Recognition of a Corynebacterium VbhA domain protein by a helical minibinder

The starting design was a 76-residue helical minibinder, modelled against an antitoxin VbhA domain-containing protein from Corynebacterium. The target sequence may represent a single domain of that protein. All structures and binding effects described here were computed, and none was measured.

Target: MTMMNPTERINKDQLRQIRNDLASAEIEGQSRAPEDEKILAAYYLGEVSEQESFESLLKAAGVHPPYPSINHDFD

Starting design: SEKEIEKKLKIKKLLERVKPDLKPVLSQPPSPSAEAALNMITRMALKAIAKILGIPVEEISHEELKKLIKEIVKNN

Predicted complex (target, then binder):
Amino acid sequence: MTMMNPTERINKDQLRQIRNDLASAEIEGQSRAPEDEKILAAYYLGEVSEQESFESLLKAAGVHPPYPSINHDFD
Amino acid sequence: SEKEIEKKLKIKKLLERVKPDLKPVLSQPPSPSAEAALNMITRMALKAIAKILGIPVEEISHEELKKLIKEIVKNN
């Protein structure tokens, strides 16, 4: 049994969206963000929640708890 | 157009309501992780705003909304 990274288990459209989210074109040179891609891929596979993936990206960016909610009902 | 101006003003008003939640995301130095988080929250805000305004999500540009989010948080 082969252990595959989450990025190897998602479809092409999901991978393209992950790369758009990482906006690597503006910082090409090239930021290596394999953990960020794994975080987002795990989210697309349903292995982590939207809130968990958002918090993981904020933590990686240097944001400290408490983290804001990703869902806004504007009320 | 006047219709587009009105829509942009309504969106800005809604974004002001969540400004405190957006600030930690936008206070970070540029990084792939920070940009990804900004893109995620932008997409979720886009869905919520479209629902409130009763318009299709395709009528709100992701890039335009992201610019508005950055502008609102930057202005004190």
């Amino acid at each position: 049994m082969t252990m595959m990274n989450p990025t190897e288990r998602i479809n092409k459209d999901q991978l393209r969206q992950i790369r758009n989210d990482l906006a690597s074109a503006e910082i090409e040179g090239q930021s290596r963000a394999p953990e960020d891609e794994k975080i987002l891929a795990a989210y697309y596979l349903g292995e982590v929640s939207e809130q968990e993936s958002f918090e993981s990206l904020l933590k990686a960016a240097g944001v400290h708890p408490p983290y804001p909610s990703i869902n806004h009902d504007f009320d | 157009s006047e219709k587009e101006i009105e829509k942009k003003l309504k969106i800005k008003k809604l974004l002001e309501r969540v400004k405190p939640d957006l600030k930690p995301v936008l206070s970070q130095p540029p990084s792939p992780s920070a940009e990804a988080a900004l893109n995620m929250i932008t997409r979720m805000a886009l869905k919520a705003i479209a629902k409130i305004l009763g318009i299709p999500v395709e009528e709100i540009s992701h890039e335009e909304l992201k610019k508005l989010i950055k502008e609102i948080v930057k202005n004190n």

The binder's second helix lay across a largely nonpolar surface, with Ala36, Ala37, Met40 and Ile41 against target Leu40, Phe54, Leu57 and Leu58. Polar contacts flanked this patch: binder Ser33 hydrogen-bonded to target Asp36, while binder Asn39 and Arg43 held target Asp21 through a hydrogen bond to its backbone and a salt bridge, respectively. From the first helix, binder Val25 met target Phe54 and Leu58, and binder Leu14 and Val18 rested against Phe74 in the target's C-terminal tail. Each variant was made from, and compared with, the best design so far, called the template.

1. The replacement S33A, early in the second helix, gave a predicted gain in affinity. Alanine surrendered the hydrogen bond to target Asp36 but stayed against Ala60 and Ala61 and also reached Leu57, while binder Pro32 picked up target Leu22. A methyl group probably suited these nonpolar neighbors better than a hydroxyl, which is costly to strip of water. This variant became the template.

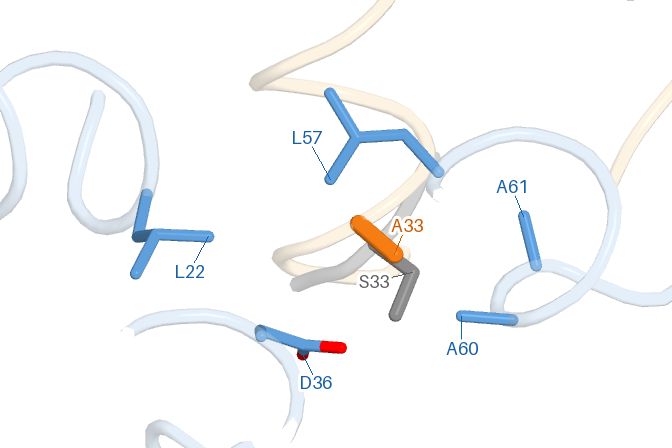
S33A with the old side chain in gray, the new one in orange, and target Leu22, Asp36, Leu57, Ala60 and Ala61 in blue. Only one of the repeated predictions is pictured each time, with dashes for its possible hydrogen bonds; the description keeps to bonds found in a majority of the models.

2. Q28R, in the loop after the first helix, left predicted affinity essentially unchanged. Arginine leaned on target Val63 as glutamine had, and its charge found no partner; binder Arg17 meanwhile stopped packing against target Phe74. The methylene groups of either side chain apparently served. The template was kept.

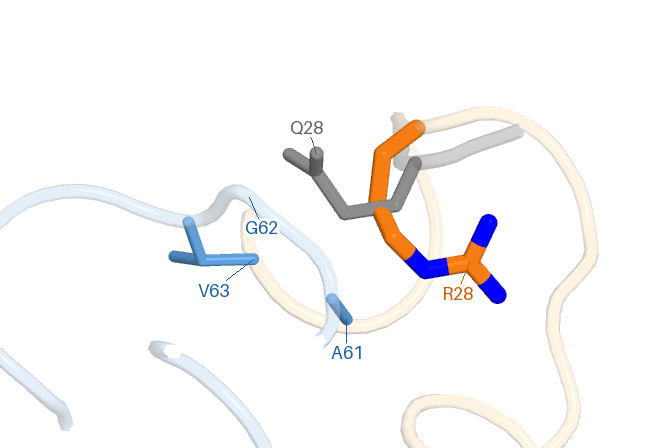
Q28R beside target Ala61, Gly62 and Val63.

3. A37I, in the second helix, was strongly disfavored by the calculation. The alanine had sat against target Phe54 and Leu58, and with isoleucine the binder could not be placed reliably. Although the surroundings were hydrophobic, there was probably too little room for a branched side chain.

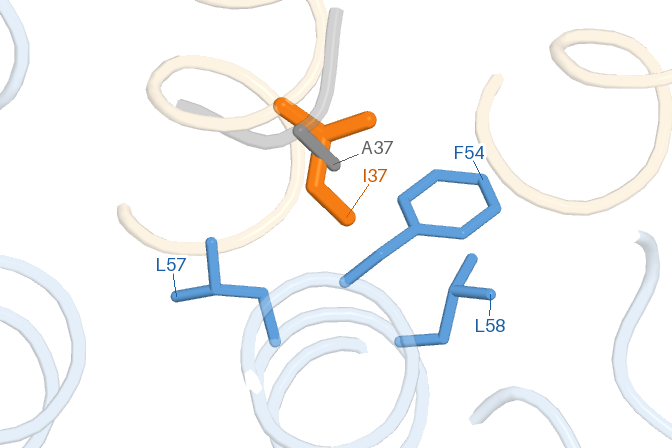
A37I with target Phe54, Leu57 and Leu58.

4. Together, A33I, A37G and A45I in the second helix produced a large predicted loss. Binder Ile33 added contact with target Asp36, Gly37 only grazed target Phe54 and Leu57, and Ala36 lost target Leu57. Binder position 45, previously unengaged, just brushed target His72 and Phe74. Crowding near a carboxylate, a missing methyl group and glycine's low helix propensity were all plausible causes, but could not be separated.

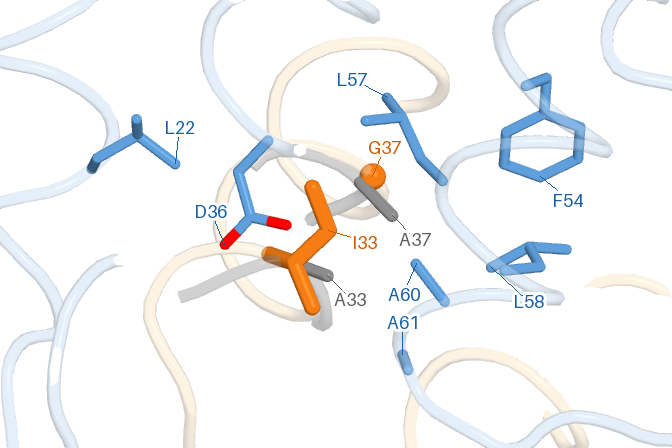
A33I and A37G among target residues including Asp36, Phe54 and Leu57.

5. With E35W and N39L, also in the second helix, predicted affinity decreased sharply. Binder Glu35 had touched target Ser24, and Asn39 had hydrogen-bonded to the backbone of target Asp21. No dependable complex emerged for the variant. Leucine cannot make that side-chain bond and tryptophan adds considerable bulk, so either could have been responsible.

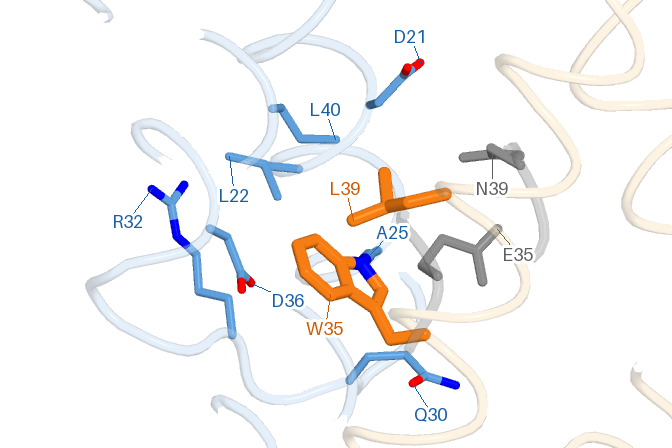
E35W and N39L near target residues including Asp21, Leu22 and Gln30.

6. The variant carrying A33I and R43V came out far behind in the prediction, and its placement was uncertain. In the template, binder Ala33 fitted against target Leu57, Ala60 and Ala61, while Arg43 paired with target Asp21 and hydrogen-bonded to target Tyr44. Valine could supply neither polar interaction, and isoleucine may also have crowded its site.

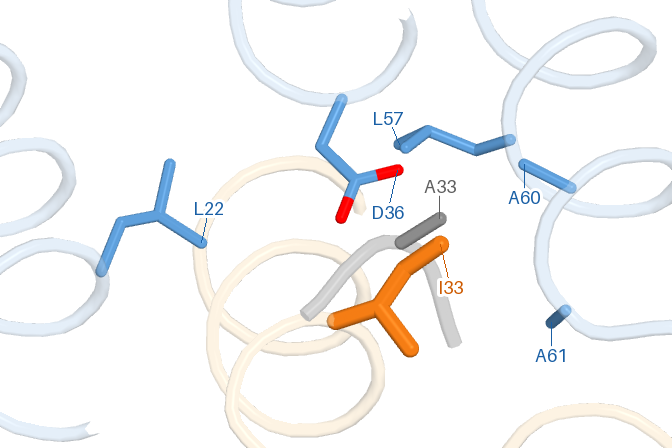
A33I with target Leu22, Asp36, Leu57, Ala60 and Ala61.

7. P24I, Q28K and N39H were expected to reduce affinity greatly. Binder Pro24, in the first helix, had skimmed target Val63, and binder Gln28 had rested on it. The variant had no well-defined binding mode. Histidine may have failed to reproduce asparagine's hydrogen bond to the backbone of target Asp21, though the other replacements could equally have contributed.

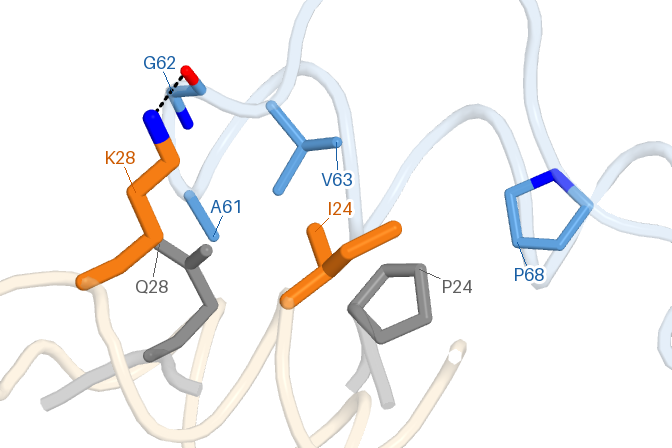
P24I and Q28K near target Ala61, Gly62, Val63 and Pro68.

8. R17K and D21N, both in the first helix, were favored by the calculation. Lysine gave up arginine's hold on target Phe74, and binder residue 21 shifted from target Pro68 to Ile70. Binder Val25, Pro32 and Ala37 gained target Val63, Ala33 and Leu57, respectively, while binder Met40 and Ile52 lost contacts with the tail. Removing a negative charge near the tail's acidic end may have helped, but neither replacement was tested alone. Both entered the template.

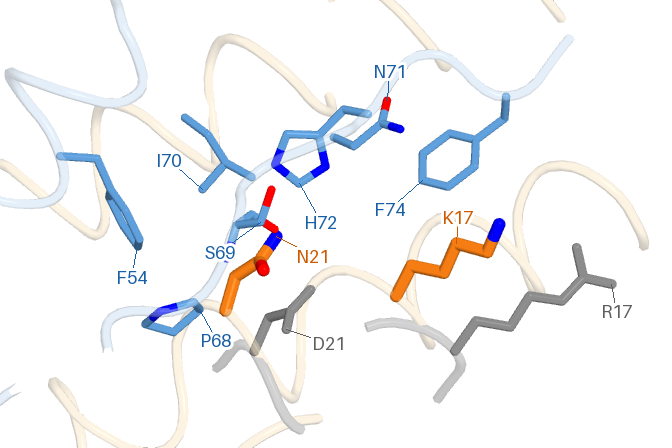
R17K and D21N facing target residues including Pro68, Ile70 and Phe74.

9. Predicted affinity decreased with K10R in the first helix and K74R in the third. Neither position engaged the target steadily before or after, and both kept their charge. Packing shifted elsewhere, with binder Val25 trading target Leu58 and Val63 for Phe54, but the contacts did not reveal why.

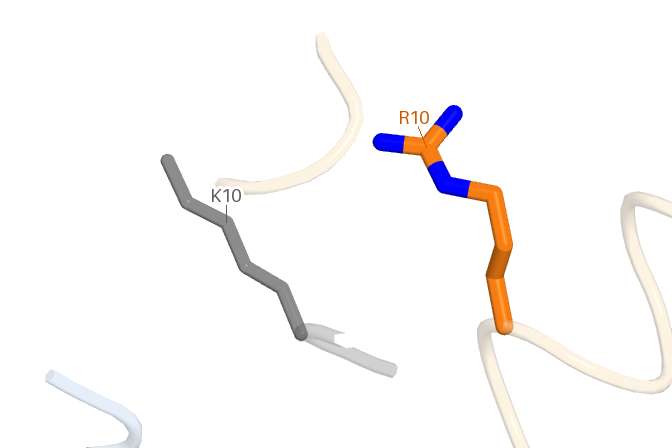
K10R, with the earlier binder superimposed on the new pose and no target residue nearby.

10. P20K in the first helix and E58S in the loop after the second made no appreciable difference to the prediction. Binder residue 20 only grazed target Pro68 in either form, and residue 58 stayed unengaged. Binder Ala36 gained target Leu22, while Arg43 lost its hydrogen bond to target Tyr44. The template stood.

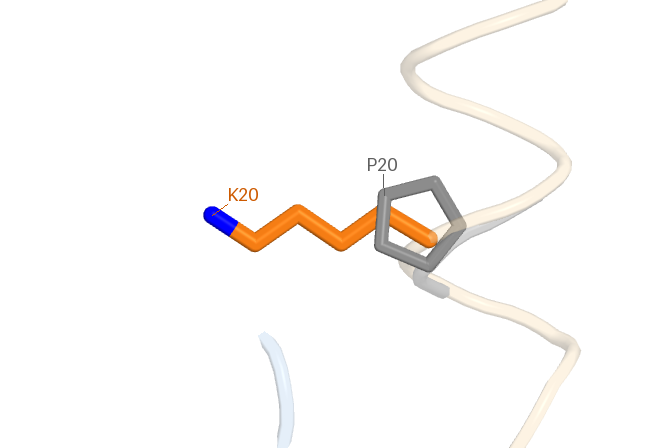
P20K, with no target residue close enough to draw.

11. P56S, in the loop after the second helix, brought a predicted loss. Neither residue made lasting contact with the target, yet the packing that binder Val25, Pro32 and Ala37 had gained in variant 8 disappeared, while binder Gln28 and Met40 picked up target Gly62 and Ile70. Proline restricts the backbone, so a looser loop was one possible explanation.

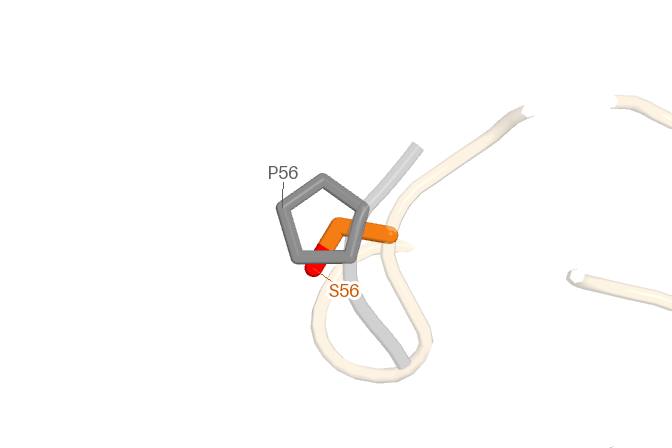
P56S, with the earlier binder overlaid on the new pose.

12. The combination of L14K, N21Y and A48V fell far behind in the prediction, despite added contacts with the target's tail. Binder Lys14 hydrogen-bonded to the backbone of target Phe74 and Asp75, Tyr21 exchanged target Ile70 for Pro68, His72 and Phe74, and Val48 reached target Phe74. However, binder Val25, Pro32 and Arg43 lost target Val63, Ala33 and Tyr44, respectively. The new grip on the tail may have come at the expense of the wider fit.

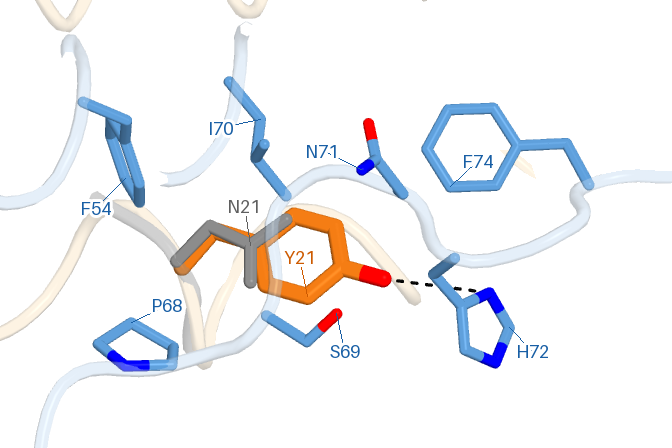
N21Y among target residues including Pro68, Ile70, His72 and Phe74.

13. E2L, at the binder's N-terminal end, was expected to reduce affinity. Neither glutamate nor leucine touched the target consistently. Among several distant shifts, binder Val25 moved from target Leu58 and Val63 to Phe54, and Ala37 from target Leu57 to Leu58. No direct interaction accounted for the result.

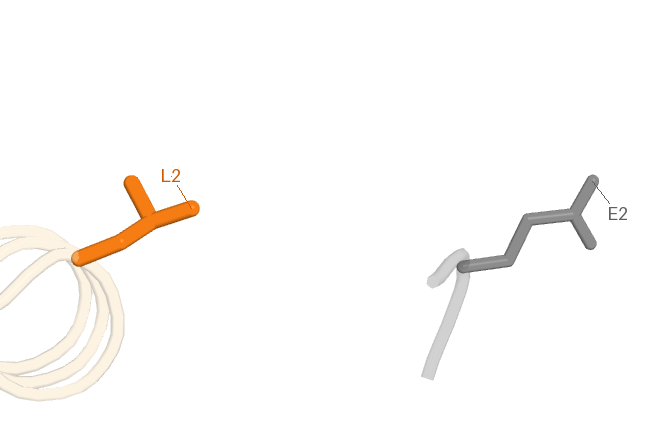
E2L, with the earlier binder superimposed on the new pose.

14. A large predicted loss followed V25A and R43L, and no trustworthy arrangement of the complex was found. Binder Val25 had covered target Leu58 and Val63, which alanine would reach less easily. Leucine could not replace arginine's salt bridge to target Asp21 or its hydrogen bond to Tyr44. Either deficit might have been decisive.

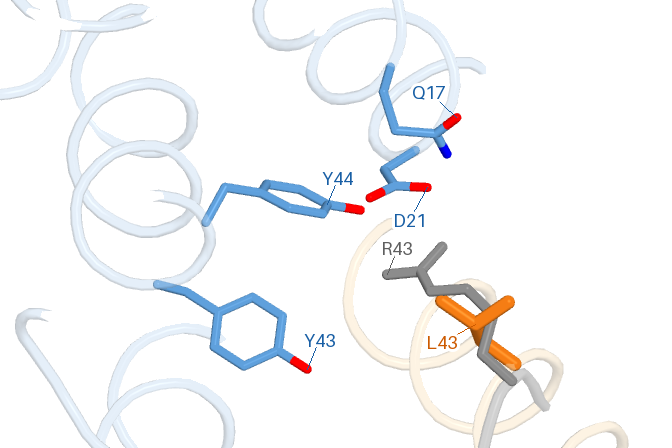
R43L, overlaid on the earlier design's pose, with target Gln17, Asp21, Tyr43 and Tyr44.

15. P30S, in the loop leading into the second helix, was disfavored by the calculation. Proline had lain against target Glu26 and Ile27, whereas serine made no persistent contact, and nearby binder Pro32 lost target Ile27 and Ala33. The ring probably provided both a nonpolar surface and a loop shape that positioned its neighbors.

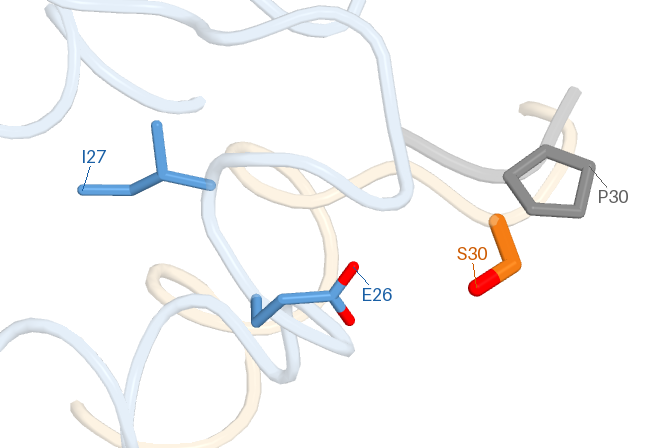
P30S beside target Glu26 and Ile27.

16. E2L, L46R and P56S together came out behind in the prediction. None of these positions, including 46 in the second helix, held the target before or after, although binder Val25 again left target Leu58 and Val63 for Phe54. Because E2L and P56S had each been unfavorable alone, the effect of L46R remained unresolved.

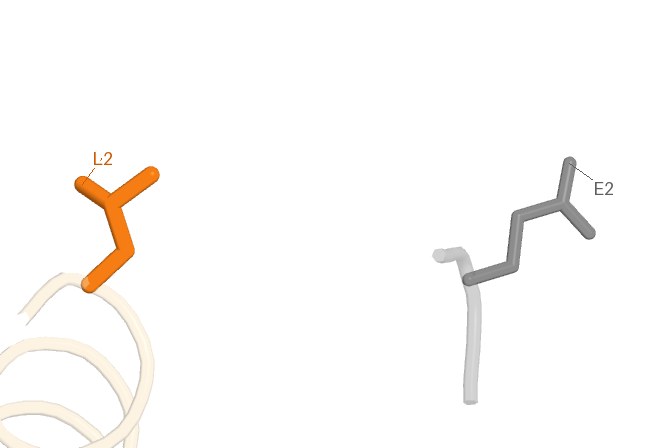
E2L in this variant, with the earlier binder laid onto the new pose.

17. With E2L, P20K and I55K, predicted affinity increased. The contacts offered no explanation: binder residue 20 still only brushed target Pro68, and residue 2 and loop residue 55 had no steady partner. Added positive charge may have complemented the acidic target at a distance, but E2L alone had been unfavorable and P20K with E58S neutral, so charge was not a sufficient account. I55K was never tested separately. All three replacements entered the template.

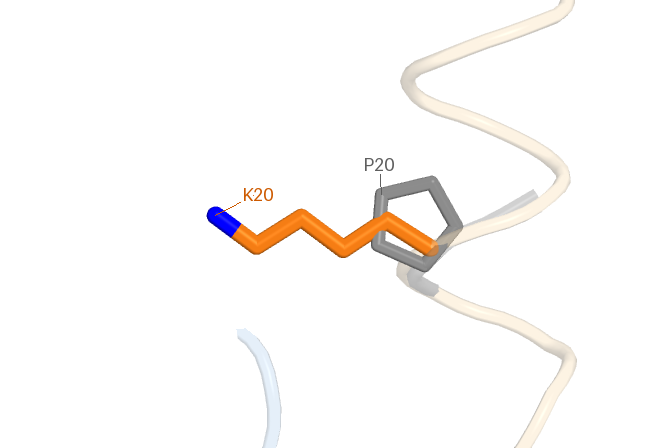
P20K in this variant, with no target residue near enough to show.

18. N21Y with A33Q was expected to reduce affinity substantially. In the current template, binder Asn21 touched target Pro68 and Ile70 and hydrogen-bonded to Asp73; tyrosine kept these partners and added Phe74. Binder Gln33 hydrogen-bonded to target Asp36, and Lys17 formed a salt bridge with target Asp73. Yet binder Pro30, Pro32 and Ala36 lost target Ile27, Ala33 and Leu40, respectively, suggesting that one or both larger side chains disturbed the seating of the second helix.

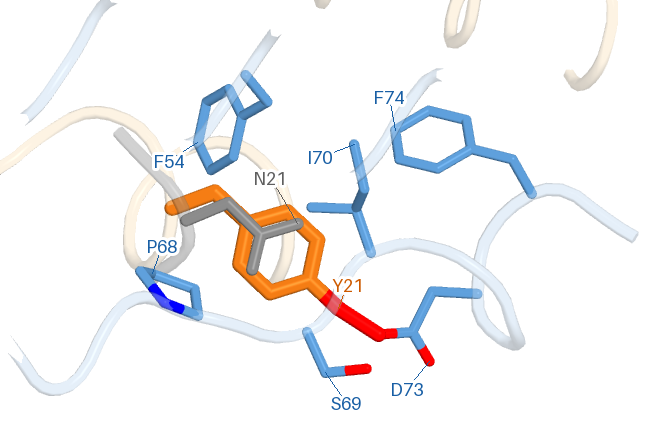
N21Y with target Phe54, Pro68, Ser69, Ile70, Asp73 and Phe74.

19. S31D, just before the second helix, caused a steep decrease in predicted affinity. Serine had only lightly touched target Ile27 and Ala61, but with aspartate the binder had no reliable placement. A carboxylate was probably poorly accommodated beside these nonpolar residues and may also have been repelled by the acidic target.

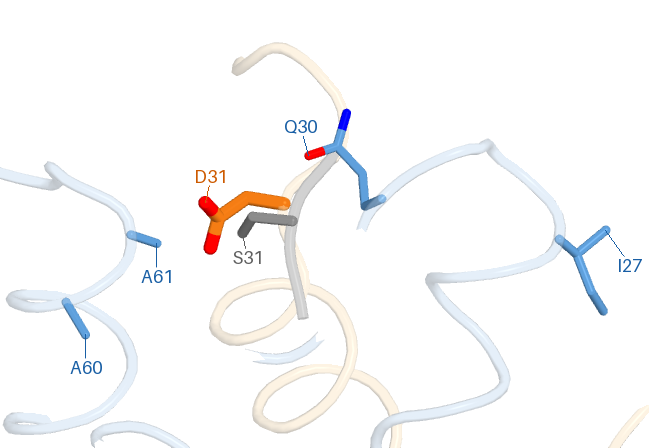
S31D near target Ile27, Gln30, Ala60 and Ala61.

The best design overall was variant 17, which carried E2L, R17K, P20K, D21N, S33A and I55K. It came out far ahead of the starting design in the prediction, and its interface was modelled with confidence.

Final design: SLKEIEKKLKIKKLLEKVKKNLKPVLSQPPSPAAEAALNMITRMALKAIAKILGKPVEEISHEELKKLIKEIVKNN

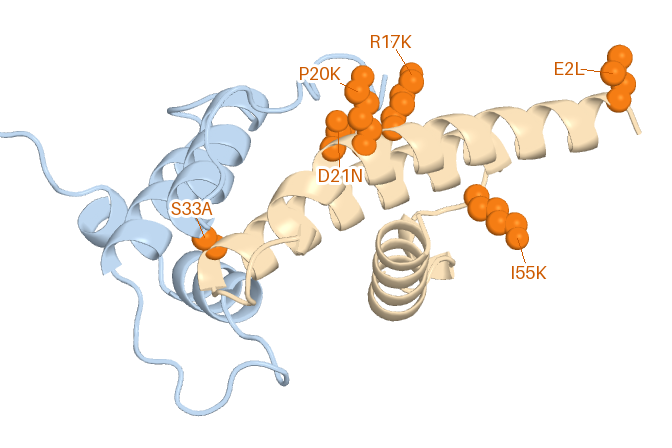
The final complex, with the target in pale blue, the binder in pale orange and side chains that differ from the start as orange spheres.

Against this target, the predictions favored a closely seated second helix. Alanines at binder positions 33, 36 and 37 lay around target Leu57, while the larger nonpolar Met40, Ile41 and Met44 of the binder, which were never varied, covered target Phe54 and Ile70. The favored designs kept binder Asn39 as a hydrogen-bond donor to the backbone of target Asp21, and binder Arg43 as the partner of its carboxylate. They also kept binder Val25 against target Leu58 and Val63, Pro30 against target Ile27, and nonpolar residues such as Leu14 and Val18 around target Phe74, with a modest, neutral asparagine at binder position 21 facing the tail.

The calculation disfavored bulk at binder position 37, an acidic residue at 31 and serine in place of the loop prolines at 30 and 56. On the less direct evidence of combined replacements, it also disfavored large side chains at 21 and 33 and the loss of Asn39 or Arg43. Extra contacts brought no predicted benefit when they came with a disturbed fit along the second helix.